# Mutating a minibinder against an Agenet domain-containing protein

The target is an Agenet domain-containing protein from Rosoideae.

Target sequence: MAFHSQSSFQRGDKVEICSKVEGFLGSYFEAIIVANMGTNYVVQYKNLMEEFDESVPLKETVMAGEVRPLPPDITEASVFHLGDKIDAYDLDGWWVGTISSEKNSSGRYSVFFETTGQELAYPILKLRVHQEWRNGKWVSSKKTKRNAVRC

Starting binder sequence: MEEEVFRVDDVTLTVLDDGEVEFSVNGDSVILTRDEFKEMTAALRAFTRSVSQELEESDDEELEDIYEYSRKLLNLFFKANRSIFTREEEEQ

Predicted complex (target, then binder):
């Protein structure tokens, strides 16, 4: 190993795991770096727990390519429009979806999840602007064709 | 590669050779192909999302129990899928 890029993560860093595991494609889960193993990291999830004990956070070894920093908070996003690419918070993590209806009378947006074909409604407080970590920079996607999970 | 066993309550997932999964409930089991396990994981995720949505408009205690169990199973399925993914990456 000659040297690390500036995107290398160290113990204690707060990150999101962009899982490449089938079943969780198109998801981001917050975690803390426990160990840097070079090509892999050991992480401890914030909101995923061991199935045998809900008080024990799940630890996992993940590939370096599955790790990204926490995205910046885009607080000026106060409304979403049909076709916007977003992440919806559900099942203790963020899931990539597309706004499939304007905000309804109860204040919720319909979200289409391509990975399951499901359409469900979420309040804006459960939604965030979708961002991708590319070459050390954050990019926001307004409308993007998705063929693979991107960090 | 060794067989890996993932267990919660009365459910056991055993990752077998070639990535097949033995899914067992109370000792009754079936062998799932890789594709069958993938589809089952997706179905469980979709089901769990639907229950989560219904709980936002209901305080039904039975529905809460279903959600908690479904989440446990989904986490167990996640671990098994991670094991399969790791084995596939090491073989490349």
């Amino acid at each position: 190993m000659a040297f690390h890029s500036q995107s290398s993560f160290q113990r204690g860093d707060k990150v999101e795991i962009c899982s490449k595991v089938e079943g969780f494609l198109g998801s981001y889960f917050e975690a803390i770096i426990v160990a840097n193993m070079g090509t892999n990291y050991v992480v401890q999830y914030k909101n995923l727990m061991e199935e045998f004990d809900e008080s024990v956070p799940l630890k996992e070894t993940v590939m370096a390519g599955e790790v990204r920093p926490l995205p910046p908070d885009i607080t000026e996003a106060s409304v979403f429009h049909l076709g916007d690419k977003i992440d919806a918070y559900d099942l203790d993590g963020w899931w990539v979806g597309t706004i499939s209806s304007e905000k309804n009378s109860s204040g919720r947006y319909s979200v289409f999840f391509e990975t399951t074909g499901q359409e469900l409604a979420y309040p804006i407080l459960k939604l965030r602007v979708h961002q991708e970590w590319r070459n050390g920079k954050w990019v926001s996607s307004k409308k993007t064709k998705r063929n693979a999970v991107r960090c | 590669m060794e067989e890996e066993v993932f267990r919660v309550d009365d459910v056991t997932l055993t990752v077998l050779d070639d990535g097949e999964v033995e899914f067992s409930v109370n000792g009754d089991s079936v062998i799932l192909t890789r594709d069958e396990f993938k589809e089952m994981t997706a179905a469980l995720r979709a089901f769990t999302r639907s229950v989560s949505q219904e709980l936002e408009e209901s305080d039904d205690e039975e529905l809460e129990d279903i959600y908690e169990y479904s989440r446990k199973l989904l986490n167990l399925f996640f671990k098994a899928n991670r094991s399969i993914f790791t084995r596939e990456e090491e073989e490349q």

Plausible as they may seem, all the structures and binding effects here were computed, and none was measured.

1. The first candidate carried Phe85Leu, in the binder's second helix, where the phenyl ring lay against the target's Lys20, Val21 and Met63. The predicted effect on binding was neutral, so the starting design remained the parent sequence. Leucine reached the same target residues, which suggests that this patch accepts a reasonably large hydrophobic side chain without needing an aromatic ring.

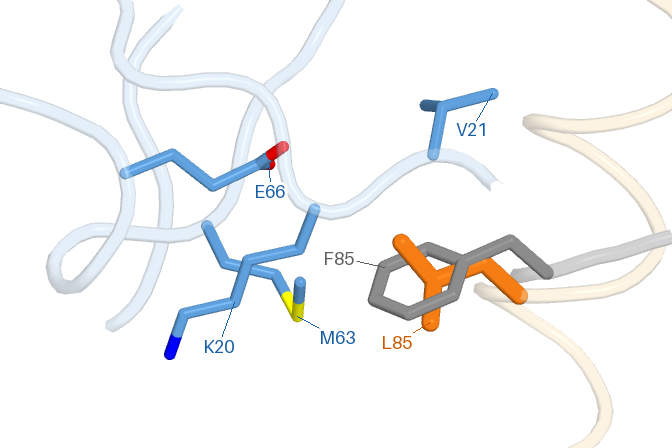
Phe85Leu beside target Lys20, Val21, Met63 and Glu66, with the old side chain in gray, the new one in orange and the target's residues in blue. These views use one predicted model apiece and draw its polar contacts as dashes; the text goes by what most predictions agree on, which may be fewer bonds.

2. Arg71Ala, also in the second helix, replaced an arginine that formed a salt bridge with the target's Asp92, rested against its Leu91 and hydrogen-bonded to that leucine's backbone. In this variant, the modelled association with the target was far weaker than in the parent sequence, which was kept. Alanine made no lasting contact with the target, and the binder's Arg82 also came away from target Val21. The likely explanation is that arginine supplied reach, charge and hydrogen bonding together, and a methyl group could replace none of them.

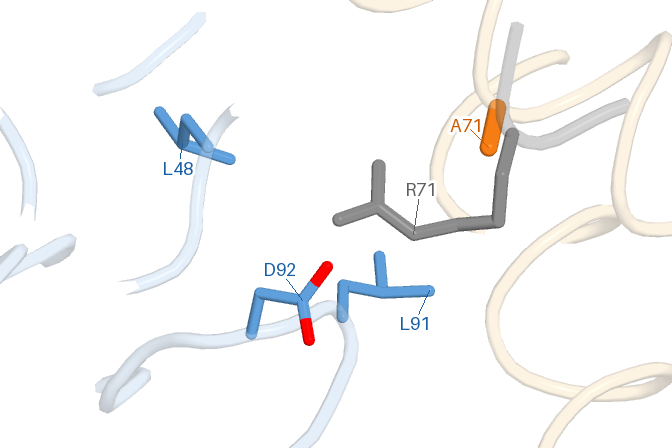
Arg71Ala with target Leu48, Leu91 and Asp92.

3. Ala42Thr changed a residue in the first helix that only grazed the target's Thr116. In silico, affinity improved over the parent sequence, and the mutation was carried forward. Threonine sat properly against Thr116, while the binder's Ala46 gained contact with target Gln118 and its Asn75 hydrogen-bonded to the backbone of target Met49. The slightly larger, branched side chain probably filled a gap at the edge of the interface.

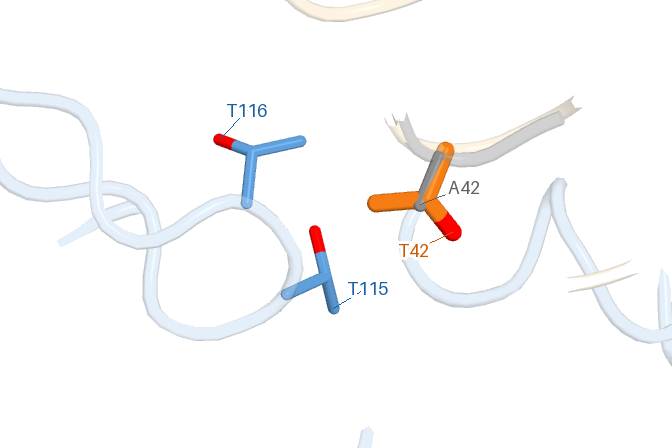
Ala42Thr with target Thr115 and Thr116.

4. Phe85Ala returned to the ring that covered the target's Lys20, Val21 and Met63. With alanine in place, the binder was predicted to bind less well than the parent sequence, and the mutation was dropped. The short side chain no longer held any of these residues. Taken with the tolerated leucine, this suggests that position 85 needs enough nonpolar bulk to reach the valine, the methionine and the aliphatic part of the lysine.

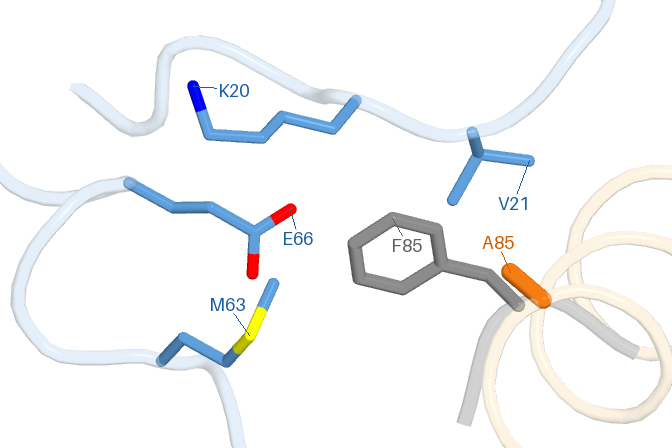
Phe85Ala with target Lys20, Val21, Met63 and Glu66.

5. Arg71Tyr put an aromatic side chain in place of the arginine that engaged the target's Asp92 and both the side chain and backbone of its Leu91. The computed effect on binding was detrimental, and the parent sequence stood. Tyrosine still lay against Leu91 and hydrogen-bonded to Asp92, but the salt bridge and the backbone hydrogen bond were gone. The binder also lost the bond from Asn75 to the target's Met49 backbone and the contact of Phe78 with target Leu58. In this setting, tyrosine apparently reproduced only part of what arginine did.

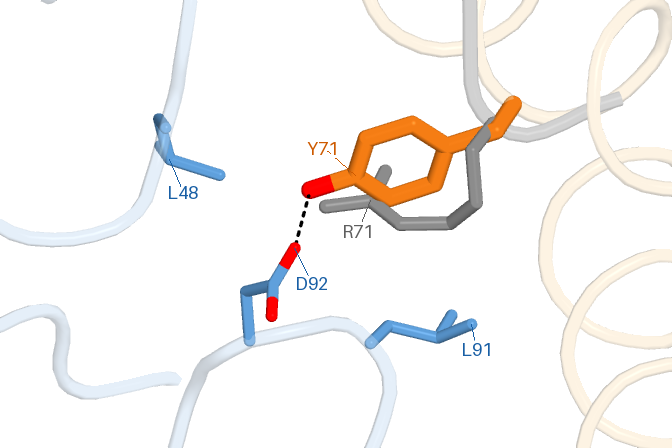
Arg71Tyr with target Leu48, Leu91 and Asp92.

6. Arg45Met, in the first helix, replaced an arginine that lay on the target's Trp95 and hydrogen-bonded to its Thr115 and the backbone of its Gly23. The modelled interaction was about as strong as in the parent sequence, and the mutation was not kept. Methionine preserved the contact with Trp95 but neither hydrogen bond. Elsewhere, the binder's Asn81 took up contact with target Phe24 as its Leu74 let go, and contacts from its Thr41 and Asn75 lapsed. Covering the tryptophan with a long aliphatic chain may matter more here than the polar bonds.

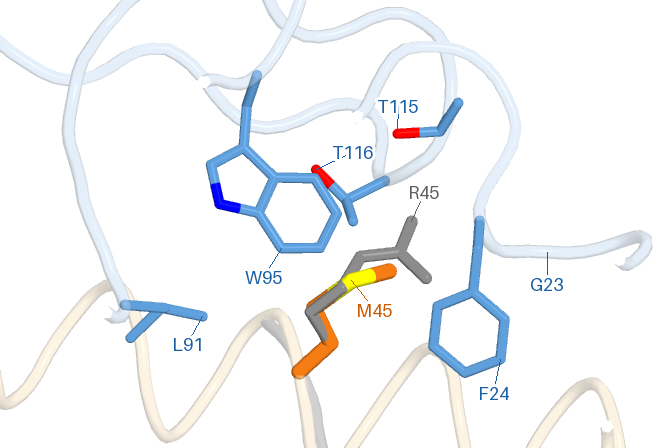
Arg45Met with target Gly23, Phe24, Leu91, Trp95, Thr115 and Thr116.

7. This candidate combined Arg7His, in the first strand, with Arg71His and Lys72Asn in the second helix. Arg7 and Lys72 only brushed the target's Glu51, whereas Arg71 was engaged with its Leu91 and Asp92. Computed affinity fell far below that of the parent sequence, and none of the mutations was retained. His7 and Asn72 remained marginal, near target Glu51 and Glu54 respectively. His71 hydrogen-bonded to Asp92 but lost the salt bridge and all contact with Leu91, and the binder's Asn75 lost its bond to the target backbone. The earlier substitutions make position 71 the natural suspect, although this candidate could not separate the mutations, which also stripped positive charge from near an acidic surface.

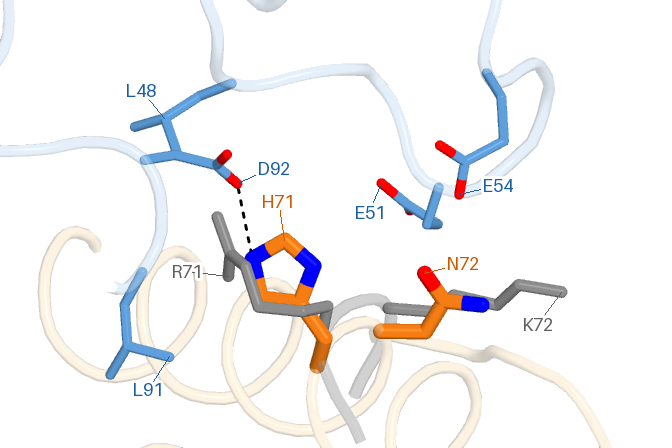
Arg71His and Lys72Asn with target Leu48, Glu51, Glu54, Leu91 and Asp92.

8. Phe78Arg changed a ring in the second helix that contacted the target's Phe24, Leu58 and Glu60. With this mutation, the binder was expected to bind better, and the candidate became the parent sequence. Arginine stayed against Phe24 and reached target Leu48 in place of Leu58 and Glu60. The binder's Arg82 gained target Val62, while its Arg71 released Leu91 and its Thr41 left Gly23. These exchanges alone do not clearly explain the gain. One possibility is that arginine suited a mixed surface, offering its aliphatic stem to the hydrophobic residues and its charge to the acidic surroundings.

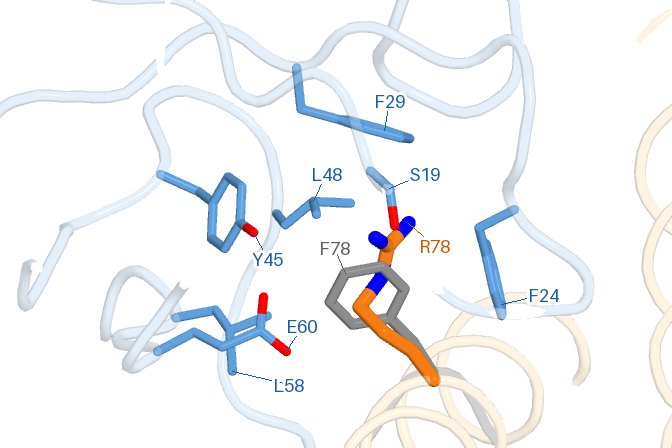
Phe78Arg with target Ser19, Phe24, Phe29, Tyr45, Leu48, Leu58 and Glu60.

9. Lys38Gly and Arg49Met, in the first helix, came together with Asn75Lys in the second. Lys38 had formed a salt bridge with the target's Glu22. Arg49 had lain among target Leu91, Phe113 and Leu120, hydrogen-bonding to Thr116 and Gln118, and Asn75 had bonded to the backbone of target Met49. The predicted effect on binding was favorable, and all three mutations entered the parent sequence. Gly38 gave up the salt bridge. The binder's new Met49 settled against target Asp90, Leu91, Trp95 and Leu120, a largely hydrophobic site that may prefer an uncharged occupant. Lys75 kept the backbone bond, lay along target Leu48, Met49 and Glu51, and formed a salt bridge with Glu54, as the binder's Arg71 now did too. The methionine and lysine both offer sensible explanations, but neither was tested alone.

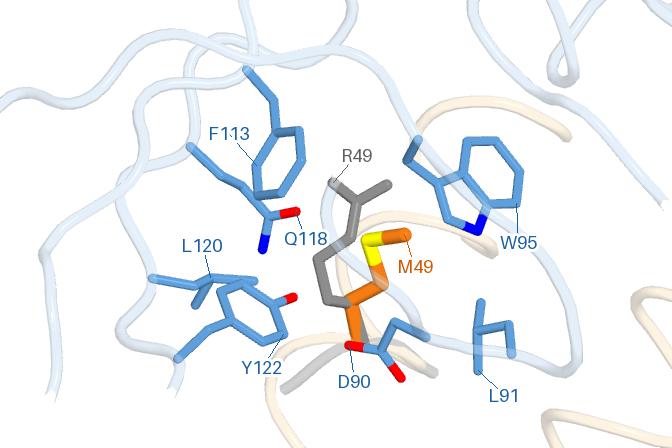
Arg49Met with target Asp90, Leu91, Trp95, Phe113, Gln118, Leu120 and Tyr122.

10. Glu57Asp shortened an acidic side chain in the first helix that paired with the target's Arg108. In this variant, the modelled interaction was about as strong as in the parent sequence, so glutamate stayed. Aspartate made the same salt bridge, presumably because the target's flexible arginine could accommodate a partner one methylene shorter.

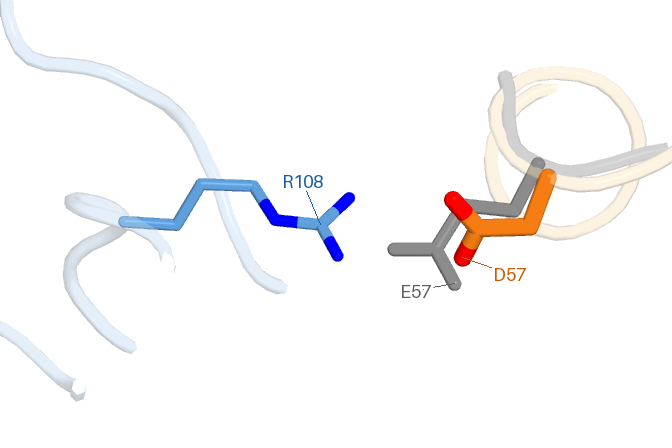
Glu57Asp with target Arg108.

11. Thr33Ser altered a binder loop residue that had no persistent contact with the target. In silico, affinity was on par with the parent sequence, which was left unchanged. Serine made no contact either, and removing a methyl group away from the interface would be expected to matter little.

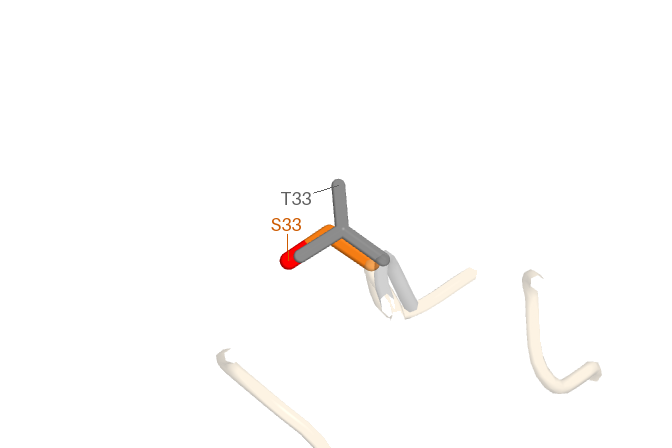
Thr33Ser, with no target residue close enough to be drawn.

12. This candidate carried Arg45Pro in the first helix and Arg82Lys and Phe85Tyr in the second. Arg45 touched the target's Trp95, Thr115 and Thr116. Arg82 lay over target Val21, Glu60 and Val62, with salt bridges to Glu60 and Glu66, and Phe85 covered target Lys20 and Met63. With these mutations, the binder was predicted to bind worse than the parent sequence, and the set was discarded. Pro45 retained only Trp95. Lys82 kept the Glu66 bridge and gained a hydrogen bond to the target's Thr61 backbone, but lost the Glu60 bridge and the Val62 contact. Tyr85 touched the same residues as phenylalanine, while the binder's Tyr67, Lys72 and Arg78 each lost some contact. Proline may have disturbed the helix, since it has no backbone amide hydrogen to donate, and lysine may span two carboxylates less well than arginine. Their shares could not be separated.

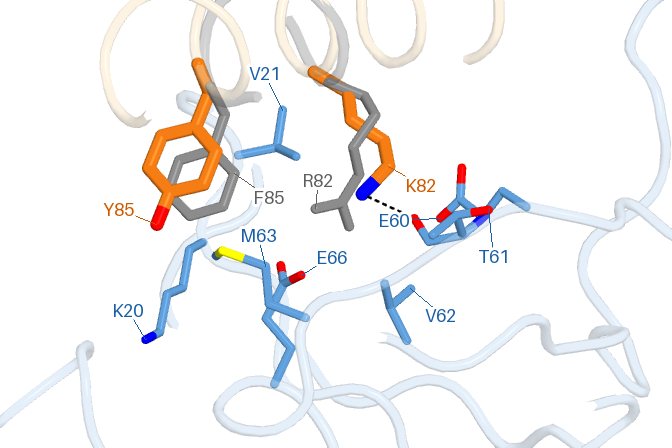
Arg82Lys and Phe85Tyr with target Lys20, Val21, Glu60, Thr61, Val62, Met63 and Glu66.

13. Lys72Arg exchanged basic residues at a position in the second helix that now rested against the target's Glu51. The computed effect on binding was neutral, and lysine was retained. Arginine made the same contact without adding a salt bridge, so either long, positive side chain seemed adequate.

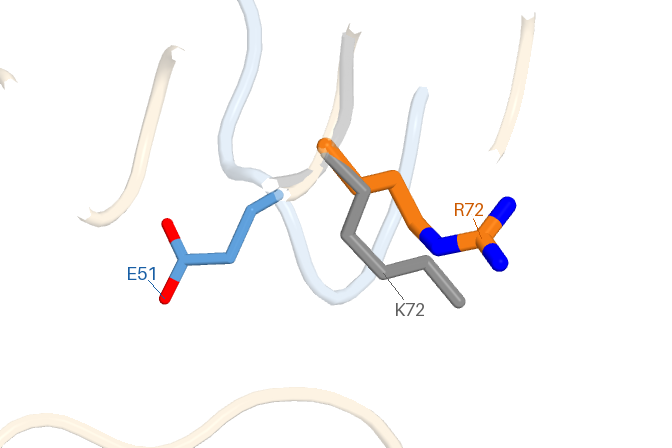
Lys72Arg with target Glu51.

14. Thr48Val replaced the hydroxyl with a methyl group on a residue of the first helix that lay against the target's Leu91. The predicted association was about as strong as in the parent sequence, and the mutation was not adopted. Valine kept the Leu91 contact, although the binder's Tyr67 lost its own and Arg82 lay less closely against target Glu60. Threonine and valine are nearly the same shape, which probably counted for more here than polarity.

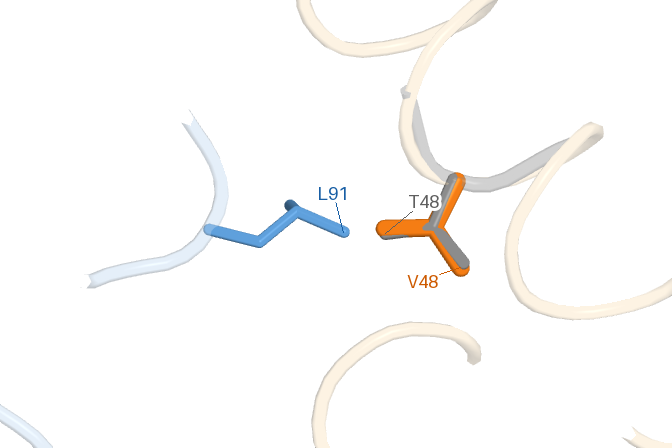
Thr48Val with target Leu91.

15. Arg71Tyr was tried again in the current parent sequence, where the arginine formed salt bridges with the target's Glu54 and Asp92 but no longer touched its Leu91. This time, computed affinity was on par with the parent sequence, and arginine stayed. Tyrosine lay against Leu91 and Asp92, hydrogen-bonding to the backbone of the former as well as to the latter, while the binder's Arg82 loosened against target Glu60 and Val62. The backbone bond had been missing in candidate 5 and may now have helped offset the lost charge. The binder's Lys75 was also available to pair with Glu54. The same mutation can evidently fare differently once its neighbors have changed.

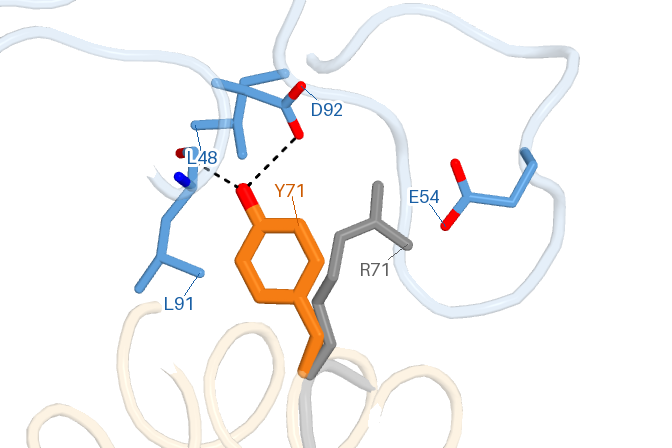
Arg71Tyr with target Leu48, Glu54, Leu91 and Asp92.

16. Arg7Gln, in the first strand, was combined with Ser50Arg and Lys72Arg in the first and second helices. Arg7 skimmed the target's Glu51, Lys72 rested against it, and Ser50 hydrogen-bonded to target Gln118. With these mutations, the binder was expected to bind about as well as the parent sequence, and they were not kept. Gln7 and Arg72 behaved like their predecessors. Arg50 exchanged the Gln118 bond for one to the target's Glu119 backbone and a contact with its Leu120, while the binder's Arg82 lost target Val62. The gains and losses may simply have balanced.

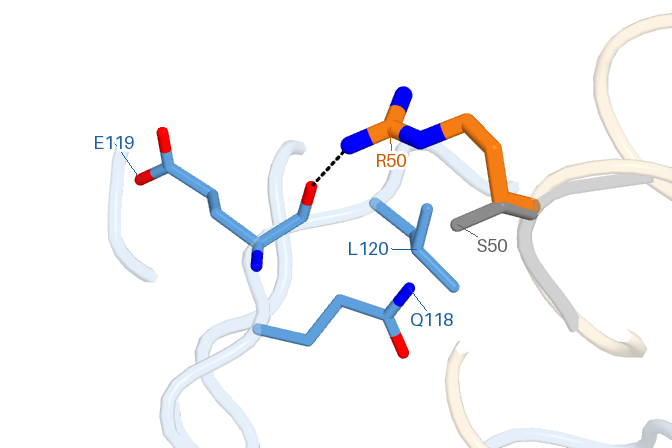
Ser50Arg with target Gln118, Glu119 and Leu120.

The best design overall was candidate 9, which carried Lys38Gly, Ala42Thr, Arg49Met, Asn75Lys and Phe78Arg. It was predicted to bind far better than the starting design, and its interface was modelled with confidence.

Final binder sequence: MEEEVFRVDDVTLTVLDDGEVEFSVNGDSVILTRDEFGEMTTALRAFTMSVSQELEESDDEELEDIYEYSRKLLKLFRKANRSIFTREEEEQ

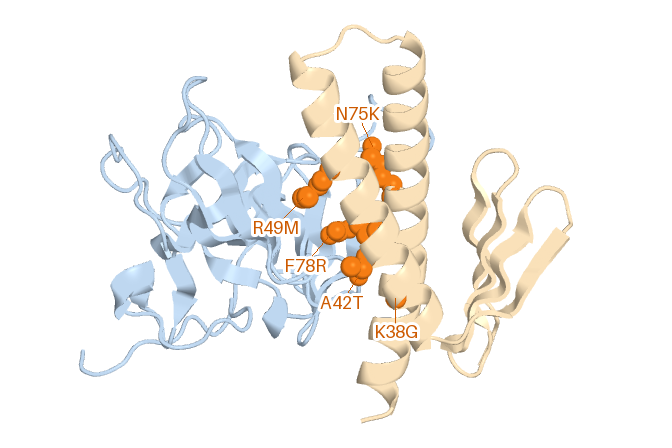
The whole final complex, with the target in pale blue, the binder in pale orange and the side chains that differ from the start as orange spheres.

For this target, the predictions favor a binder with two complementary helices. The first should cover the target's Leu91, Trp95 and Leu120, with methionine at binder position 49 in the best combination, a long side chain such as arginine or methionine at 45, and threonine or valine at 48. Threonine is preferred to alanine at 42, against target Thr116. In the final model, the binder's Ser50, Ser52 and Gln53 add hydrogen bonds around this patch, and its acidic residues at 56 and 57 meet target Arg108.

On the second helix, the predictions favor long, basic side chains that can lie across hydrophobic residues and end at a carboxylate. In the final model, the binder's Arg71 pairs with target Glu54 and Asp92, Lys75 with Glu54, Lys79 with Glu50 and Glu51, and Arg82 with Glu60 and Glu66. Its Arg78 lies on target Phe24 and Leu48, hydrogen-bonds to Tyr45 and also pairs with Glu60. Binder position 85 needs hydrophobic bulk, such as phenylalanine or leucine, over target Lys20 and Met63. The clearest things to avoid are alanine at 71 or 85, and tyrosine at 71 matched arginine only in the later background. Histidine at 71, proline at 45 and lysine at 82 deserve caution, although each appeared only alongside other mutations.